# Substitutions in an antibody Fv directed at a Bacillota prolyl-tRNA synthetase

Target sequence: MELIRELLDRSGYEYEWIRHERPIRSAREGADYFGIDAGQTAPTLILSTDQGYVALTVAGDRGPIDFAELAERLESSSVCLAPPKEVKRATGFEAGSVPMIGHSLPAVVDRRLLHYSAVYGGTGDPLATLKIDPRALLSLNEVLLVID

Starting Fv: VH: EVQLQESGPSLVKPSQTLSLTCSVTGDSKSPRRWSWIRKFPGNKLEYMGYIFSRGFPYYHPSLKSRISITRDTSKNQHYLQLSSVTTEDTATYYCANGGVEYWGEGTLVTVSA VL: DIVLTQSPATLSVTPGDSVSLSCRASQSVVIVLHWYQQKSHESPRLLIKYDNELSSGIPSRFSGSGSGTDFTLSINSVETEDFGMYFCQQIVDMLRTFGGGTKLEIK

The predicted pose of the binder on its target:
């Protein structure tokens, strides 16, 4: 987490590191807590692919993930959500708290997020939320592709 | 300041394998995409492929059967191998890092009998 | 595959002129298009990222604009150091293709 803030401080992006007393467990709960659209929330999911793990950051109101479409776009025979144990092993962070920046995995980013001036996502700490310009998702991660 | 330098042969015969090395120097804390790009004599750029810090190579579909990009993190180097070259592979080859913010100086490789 | 078509292929201007270079995409690349400059005997450098954000150290006479599939790089009052090649690049797909380039040359 200190490394993530170091990365952010060097990036030139302005950001807010927002502490809260309880873990935020859903896009709706986050939207209610921050007074924002659910689409401004940016959960990060870990996917298993033929070539390893990939981080997917999506708008919180996107709905179900089309894994077959992702497999085609990633040129992988299969793509599925990584189980929580694998998330922890691959990232060092708990499922549900994966940081949207600094996870060090190849990244897929939802273009819906890019239309906002700021998005709200994970930090690796279940009691902290990062608010930042979504262009940081493209510039500070190793981005494989962008989805619609 | 991050600096990238390509090294390898300037002349390769048809059907052989072209092998290039990119050496990265300077205080680089985050170039996580290790890329090769080439410019053909007609000023056309082609993104040949890349590899991330944890692996995960991706290659241009037209090169997929004959390209390999690998890296050695302990030496801060990454490598291009392009097999079965033809005269159409004559180009200036660049290595690049980051979101392609950092480019090497480029090295001209001529494929000729 | 996303195809980027740049026009014109060559643009001849006098220093002090203002110019616009076009990049047209076969599908939307909104927010995920970059522009590069390559001067003679130099490596490419990133000019503009995410359609309209100037890269560090790039003079304010450069600007980017566009929407959907049509994008423009503008140079206000071309200087002698600006002559060279200009490329657009999409960063939507894993391939990250470049456009064919526009050569900016002295009239």
């Amino acid at each position: 987490m200190e490394l993530i803030r170091e990365l952010l401080d060097r990036s030139g992006y302005e950001y807010e590191w927002i502490r809260h007393e309880r873990p935020i467990r859903s896009a709706r709960e986050g939207a209610d807590y921050f007074g924002i659209d659910a689409g401004q929330t940016a959960p990060t999911l870990i996917l298993s692919t033929d070539q390893g793990y990939v981080a997917l950051t999506v708008a919180g109101d996107r709905g179900p993930i089309d894994f077959a479409e992702l497999a085609e776009r990633l040129e992988s025979s299969s793509v599925c959500l990584a189980p929580p144990k694998e998330v922890k092993r691959a990232t060092g962070f708990e499922a549900g708290s994966v940081p949207m920046i600094g996870h060090s995995l190849p990244a897929v980013v939802d273009r819906r997020l890019l239309h906002y001036s700021a998005v709200y996502g994970g930090t690796g700490d279940p009691l902290a939320t990062l608010k930042i310009d979504p262009r940081a998702l493209l510039s500070l991660n190793e981005v494989l592709l962008v989805i619609d | 300041e991050v600096q990238l330098q390509e090294s390898g042969p300037s002349l390769v015969k048809p059907s052989q394998t072209l092998s290039l090395t990119c050496s990265v120097t300077g205080d680089s804390k985050s170039p996580r995409r290790w890329s090769w790009i080439r410019k053909f004599p007609g000023n056309k750029l082609e993104y040949m492929g890349y590899i991330f810090s944890r692996g995960f190579p991706y290659y241009h579909p037209s090169l997929k059967s004959r390209i390999s990009i690998t890296r050695d993190t302990s030496k801060n180097q990454h490598y291009l191998q392009l097999s079965s070259v033809t005269t159409e592979d004559t180009a200036t080859y660049y290595c690049a890092n980051g979101g392609v913010e950092y480019w090497g100086e480029g090295t001209l490789v001529t494929v000729s009998a | 595959d996303i195809v980027l078509t740049q026009s014109p292929a060559t643009l001849s201007v006098t220093p002090g002129d203002s110019v616009s270079l076009s990049c047209r995409a076969s599908q939307s690349v909104v927010i995920v298009l970059h522009w590069y400059q390559q001067k003679s005997h130099e490596s490419p450098r990133l000019l503009i990222k995410y359609d309209n954000e100037l890269s560090s150290g790039i003079p304010s006479r450069f600007s980017g604009s566009g929407s959907g599939t049509d994008f423009t790089l503008s140079i206000n009052s071309v200087e002698t150091e600006d002559f060279g090649m200009y490329f657009c690049q999409q960063i939507v797909d894993m391939l990250r293709t470049f456009g064919g380039g526009t050569k900016l040359e002295i009239k």

The starting Fv lay across a hydrophobic surface around Pro106, Leu144 and Val146, bordered by charged residues including Arg73, Glu75, Arg135 and Glu142. Binder residues are marked VH or VL, unmarked residues are the target's, and numbering is sequential along each chain. All structures and effects came from prediction and may not reflect real binding.

## Trial 1

VH F56N and Y58I, with VL V32S, gave much lower predicted affinity than the starting design. VH Phe56 had covered Gln51, Val54, Pro106 and Leu144, whereas asparagine reached only Gln51. VH Ile58 lost the tyrosine's contact with Glu75, and VL Ser32 remained peripheral. The hydrogen bond gained to Gln51 probably could not repay the lost hydrophobic packing.

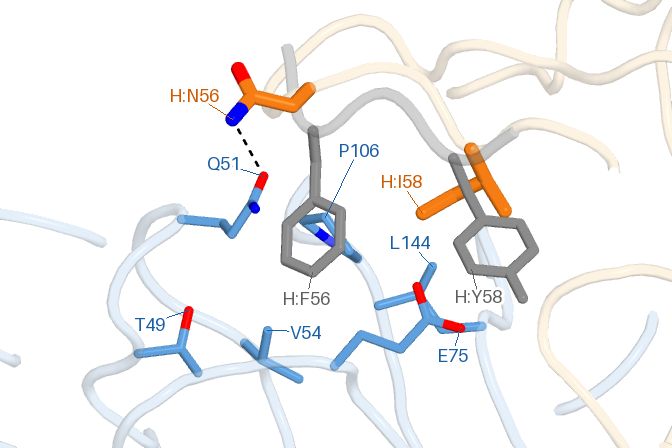
VH F56N and Y58I near Gln51, Glu75, Pro106 and Leu144, with old side chains gray, new ones orange and target residues blue. Dashes in these pictures mark polar contacts in a single prediction; the text counts only contacts that most of the models share.

## Trial 2

VL S28Q, V30L and D93M were predicted to weaken binding greatly. The complex could not be modelled reliably, so the new contacts were unknown. Originally, the VL Ser28 backbone bonded to Arg111 and VL Val30 grazed it. Methionine could not reproduce the salt bridge from VL Asp93 to Arg73, one possible cause.

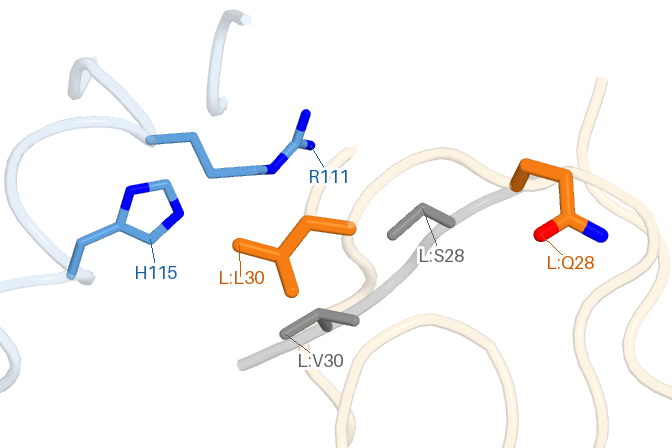
VL S28Q and V30L beside Arg111 and His115.

## Trial 3

With VH R32D and F52R and VL V92Y, predicted affinity was far lower. VH Asp32 put a negative charge beside Glu142, and VH Arg52 brought charge against Pro106 and Leu144 while losing contact with Glu142. Both plausibly hurt, although VL Tyr92 added packing on Val146 and hydrogen bonds to Arg73 and Asp148.

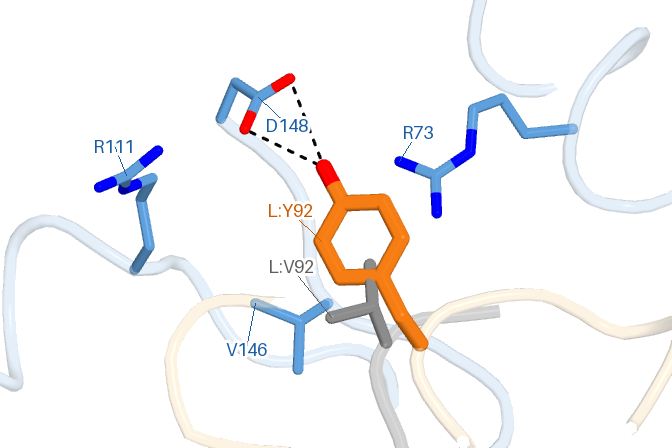
VL V92Y among Arg73, Val146 and Asp148.

## Trial 4

Combining VH R32D, R54G and Y58L with VL V92Y was predicted to weaken binding sharply. Glycine removed the hydrogen bonds from VH Arg54 to the Ala90 and Ser104 backbones, along with packing on Leu105. VH Asp32 left Glu142, and VH Leu58 traded Glu75 for Leu144. VL Tyr92 again reached Asp148 but lost the backbone pairing with Val146.

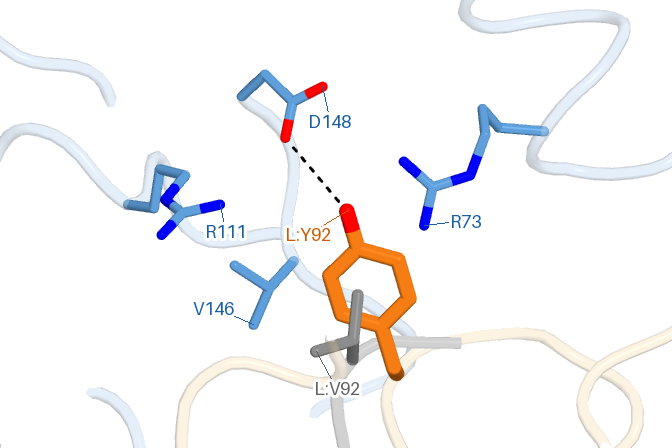
VL V92Y with Arg73, Arg111, Val146 and Asp148.

## Trial 5

Predicted affinity was much lower for VH R33K, S53D, R54K and F56M. VH Lys33 kept the bond to the Val143 backbone, but VH Asp53 lost the serine's bond to Glu142, and VH Met56 no longer covered Val54 or Leu144. VH Lys54 only brushed the arginine's former partners, suggesting that positive charge alone could not replace a guanidinium group.

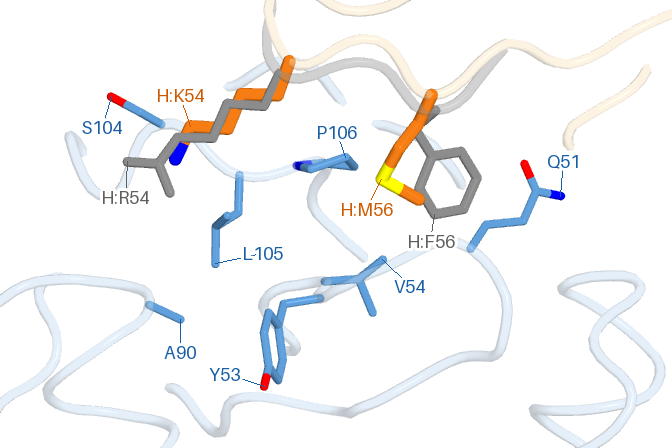
VH R54K and F56M near Gln51, Val54, Ala90, Ser104 and Pro106.

## Trial 6

VH R54K and F56S, with VL Y50R and I91L, were predicted to weaken binding severely. No dependable binding geometry emerged. The set removed the aromatic rings that had rested on Pro106 and Leu138, and may have placed VL Arg50 against the like-charged Arg135. VL Ile91 had only grazed Val146.

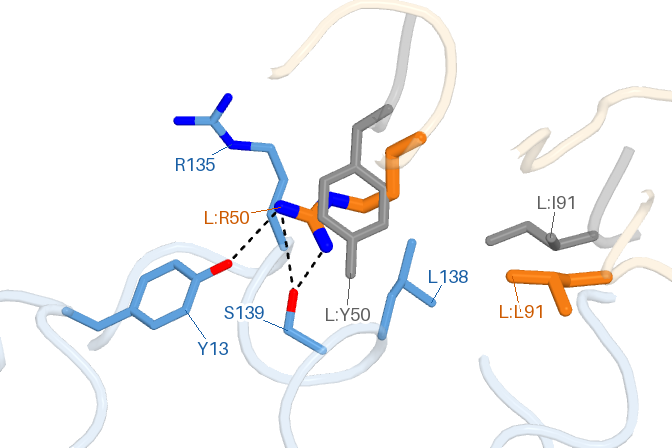
VL Y50R and I91L, shown with Arg135, Leu138 and Ser139.

## Trial 7

VH Y58F with VL Y50F and I91A gave higher predicted affinity and became the running best. VH Phe58 gave up the hydrogen bond to Glu75. VL Phe50 still packed on Arg135, Leu138 and Ser139, without the earlier hydrogen bonds, and VL Ala91 made no persistent contact.

Nearby, VL Val30 settled onto Arg111 and Leu114, and VL Ile31 moved from Leu114 to Arg135. This repacking may have helped, but the substituted residues' own contacts did not explain the gain.

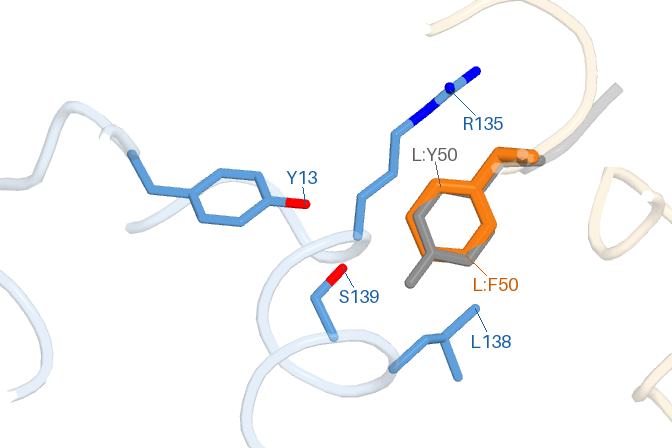
VL Y50F against Arg135, Leu138 and Ser139.

## Trial 8

VH P31R, R32D, F52L and F56R left predicted affinity essentially unchanged and were not retained. VH positions 31 and 32 stayed at the fringe of Glu142, and VH Leu52 kept most of the phenylalanine's packing. VH Arg56 still lay along Pro106 and Leu144 and added hydrogen bonds to Thr49 and the Gln51 backbone, its long side chain apparently standing in for the ring.

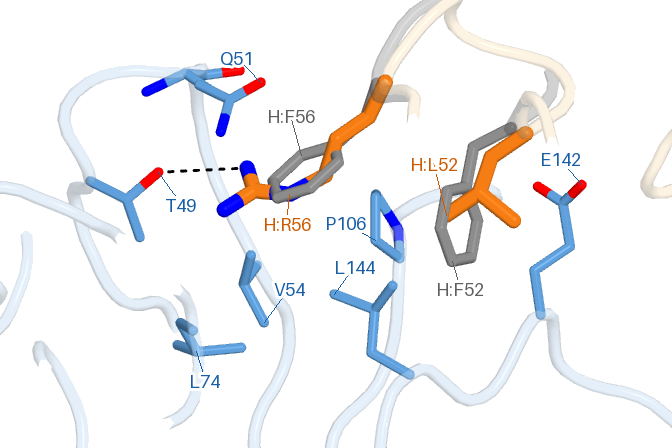
VH F52L and F56R among Thr49, Gln51, Pro106 and Leu144.

## Trial 9

VH R33S, P57I and G99H, with the reversion VL F50Y, were predicted to strengthen binding, and this design became the running best. VH His99 packed on Ser139 and bonded to the Ser139 and Asn141 backbones, where glycine had made no lasting contact. VH Ile57 gained a backbone hydrogen bond to Gln51, perhaps using the amide hydrogen that proline lacks.

VH Ser33 bonded to Glu142 in place of the Val143 backbone, and VL Tyr50 bonded to Arg135 and the Leu138 backbone. Together, these contacts apparently outweighed a lost salt bridge from VL Asp51 to Arg135.

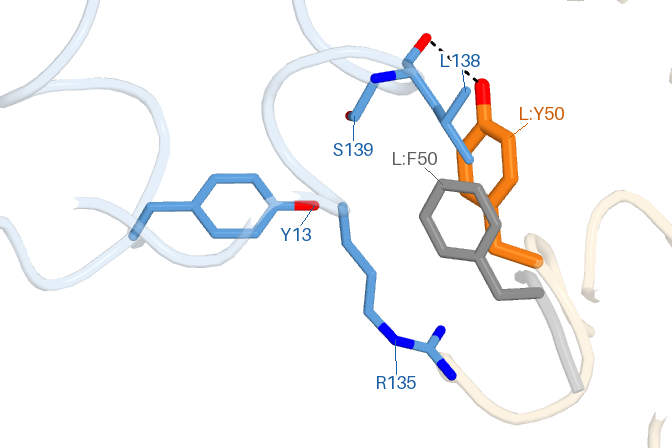
VL F50Y beside Arg135, Leu138 and Ser139.

## Trial 10

Predicted affinity was about the same with VH F52K and F56Y and VL M94I, so the running best stood. VH Tyr56 preserved the phenylalanine's contacts. VH Lys52 held Glu142 and Leu144 but lost Pro106 and Val143, and VL Ile94 kept only Leu74, losing Glu75, Leu144 and Leu145. Why this thinner packing was tolerated was unclear.

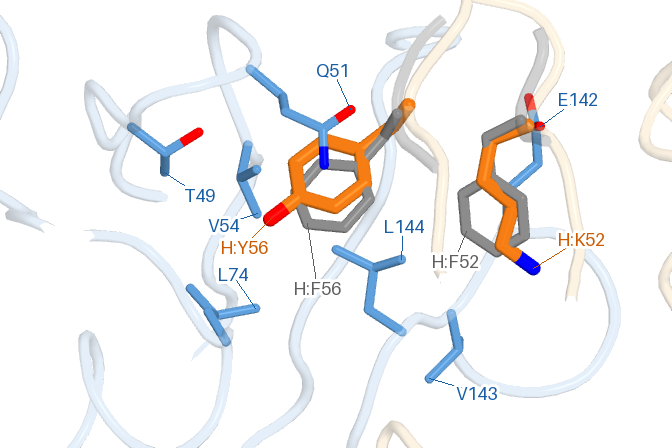
VH F52K and F56Y near Gln51, Val54, Glu142 and Leu144.

## Trial 11

VH F52I, F56H and F58N, with VL I31D, were predicted to weaken binding. VH Ile52 retained most contacts, but VH His56 lost Val54 and Leu144, and VH Asn58 scarcely reached Glu75. VL Asp31 formed a salt bridge with Arg135 but gave up packing on Leu138. The new charge pair seemingly did not compensate for reduced nonpolar contact.

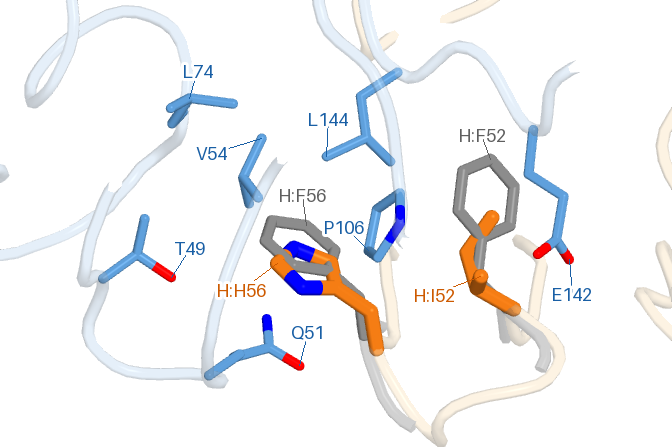
VH F52I and F56H near Val54, Pro106 and Leu144.

## Trial 12

For VH F52K, R54G and F56R, predicted affinity was lower. VH Lys52 and Arg56 made much the same contacts as in trials 10 and 8, respectively, where each had been tolerated. Suspicion therefore fell on VH Gly54, which lost the bond to Ala90 and packing on Leu105 and Pro106, although it was never tested alone.

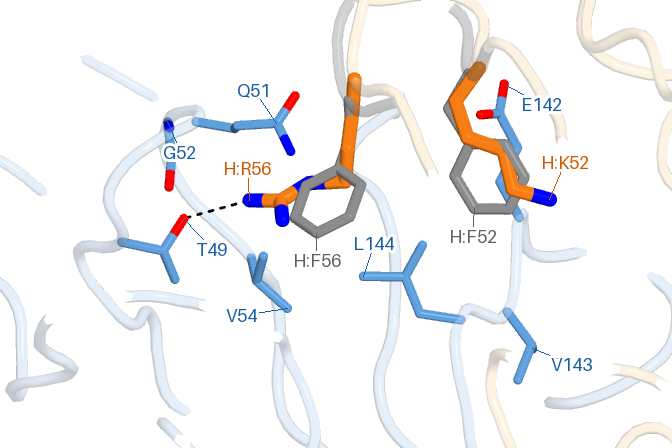
VH F52K and F56R with Thr49, Gln51, Glu142 and Leu144.

## Trial 13

VH P31L and R54M, with VL S28T and R96Y, also lowered predicted affinity. VH Leu31 stayed peripheral, and the VL Thr28 backbone bonded to Arg111. VH Met54 packed on Leu105 but could not bond to Ala90, while VL Tyr96 kept the bond to the Val143 backbone and lost that to Leu144. Both arginines had probably been useful as hydrogen-bond donors.

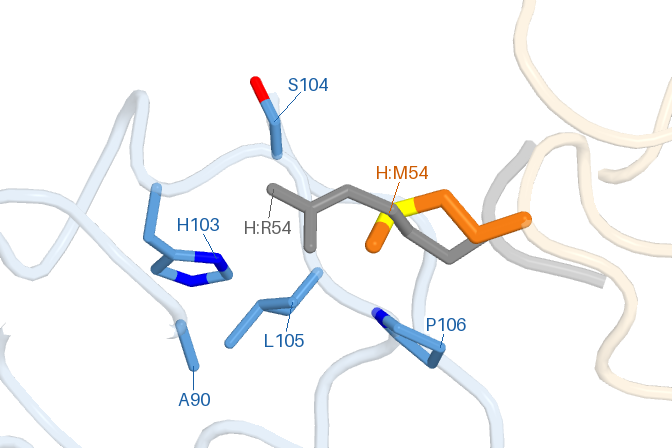
VH R54M beside Ala90, Leu105 and Pro106.

## Trial 14

Introducing VH F56P with VL Y50K and R96K was predicted to weaken binding. VH Pro56 withdrew from Val54, Pro106 and Leu144, and VH Arg54 lost Ala90 and Leu105, suggesting a disturbed loop. VL Lys50 still packed on Leu138, but also against the positive Arg135. VL Lys96 kept the arginine's bond to the Leu144 backbone but not to Val143.

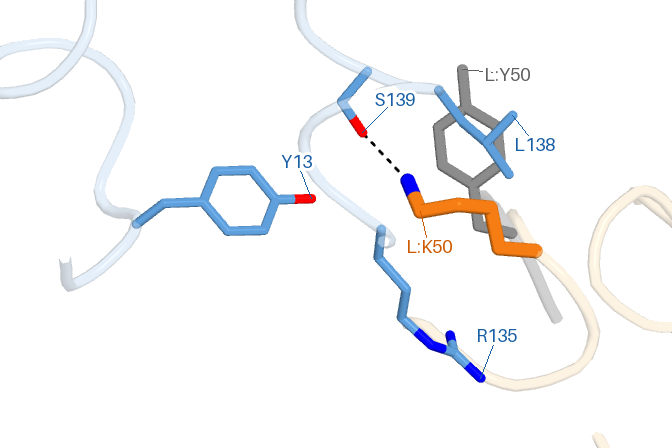
VL Y50K with Arg135, Leu138 and Ser139.

## Trial 15

VH R32K and S33R, with VL V32A, made little difference to predicted affinity and were not kept. The restored VH Arg33 formed a salt bridge with Glu142 and bonded to the Val143 backbone, while VH Lys32 and VL Ala32 replaced marginal residues. VH Ser33 therefore seemed inessential to the gain in trial 9.

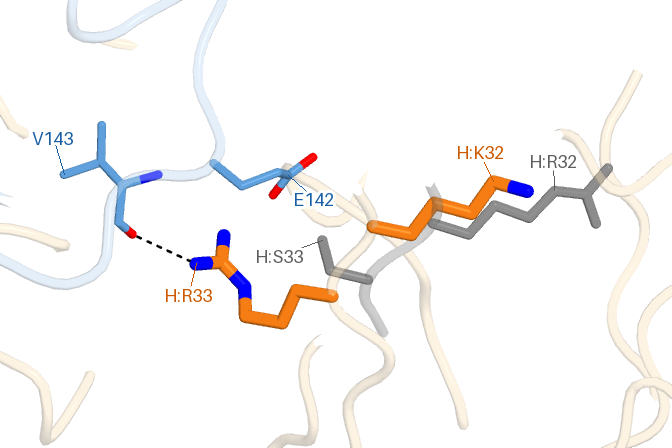
VH R32K and S33R next to Glu142 and Val143.

## Final design and preferences of the target

The best design, from trial 9, had a confidently modelled interface and higher predicted affinity than the start. It carried VH R33S, P57I, Y58F and G99H and VL I91A.

Final Fv: VH: EVQLQESGPSLVKPSQTLSLTCSVTGDSKSPRSWSWIRKFPGNKLEYMGYIFSRGFIFYHPSLKSRISITRDTSKNQHYLQLSSVTTEDTATYYCANGHVEYWGEGTLVTVSA VL: DIVLTQSPATLSVTPGDSVSLSCRASQSVVIVLHWYQQKSHESPRLLIKYDNELSSGIPSRFSGSGSGTDFTLSINSVETEDFGMYFCQQAVDMLRTFGGGTKLEIK

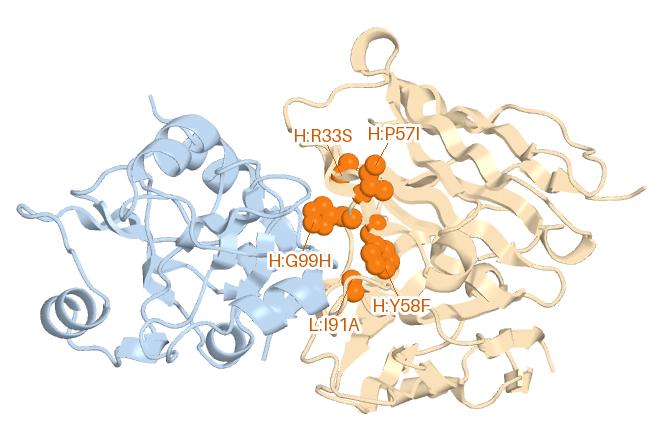
The final complex, with the target pale blue, the binder pale orange and side chains differing from the start as orange spheres.

Because substitutions always came in groups, the preferences of individual positions remained inferences. The predictions favored hydrophobic cover over Pro106 and Leu144 from VH Phe52 and Phe56. Leucine or lysine at VH 52, and tyrosine or arginine at VH 56, were tolerated in some combinations. They also favored donors to the target's backbone: VH Arg54 at Ala90, VH His99 at Ser139 and Asn141, and VL Arg96 at Val143 and Leu144.

Around this core, the favored designs had aromatic rings at VH 58 and VL 50, nonpolar residues at VL 30, 31 and 94, and VL Asp93 paired with Arg73. Serine or arginine at VH 33 suited Glu142. The predictions argued against replacing VH Arg54, putting side chains that failed to reach Leu144 at VH 56, placing positive charge at VL 50, and giving up nonpolar packing for an added polar contact.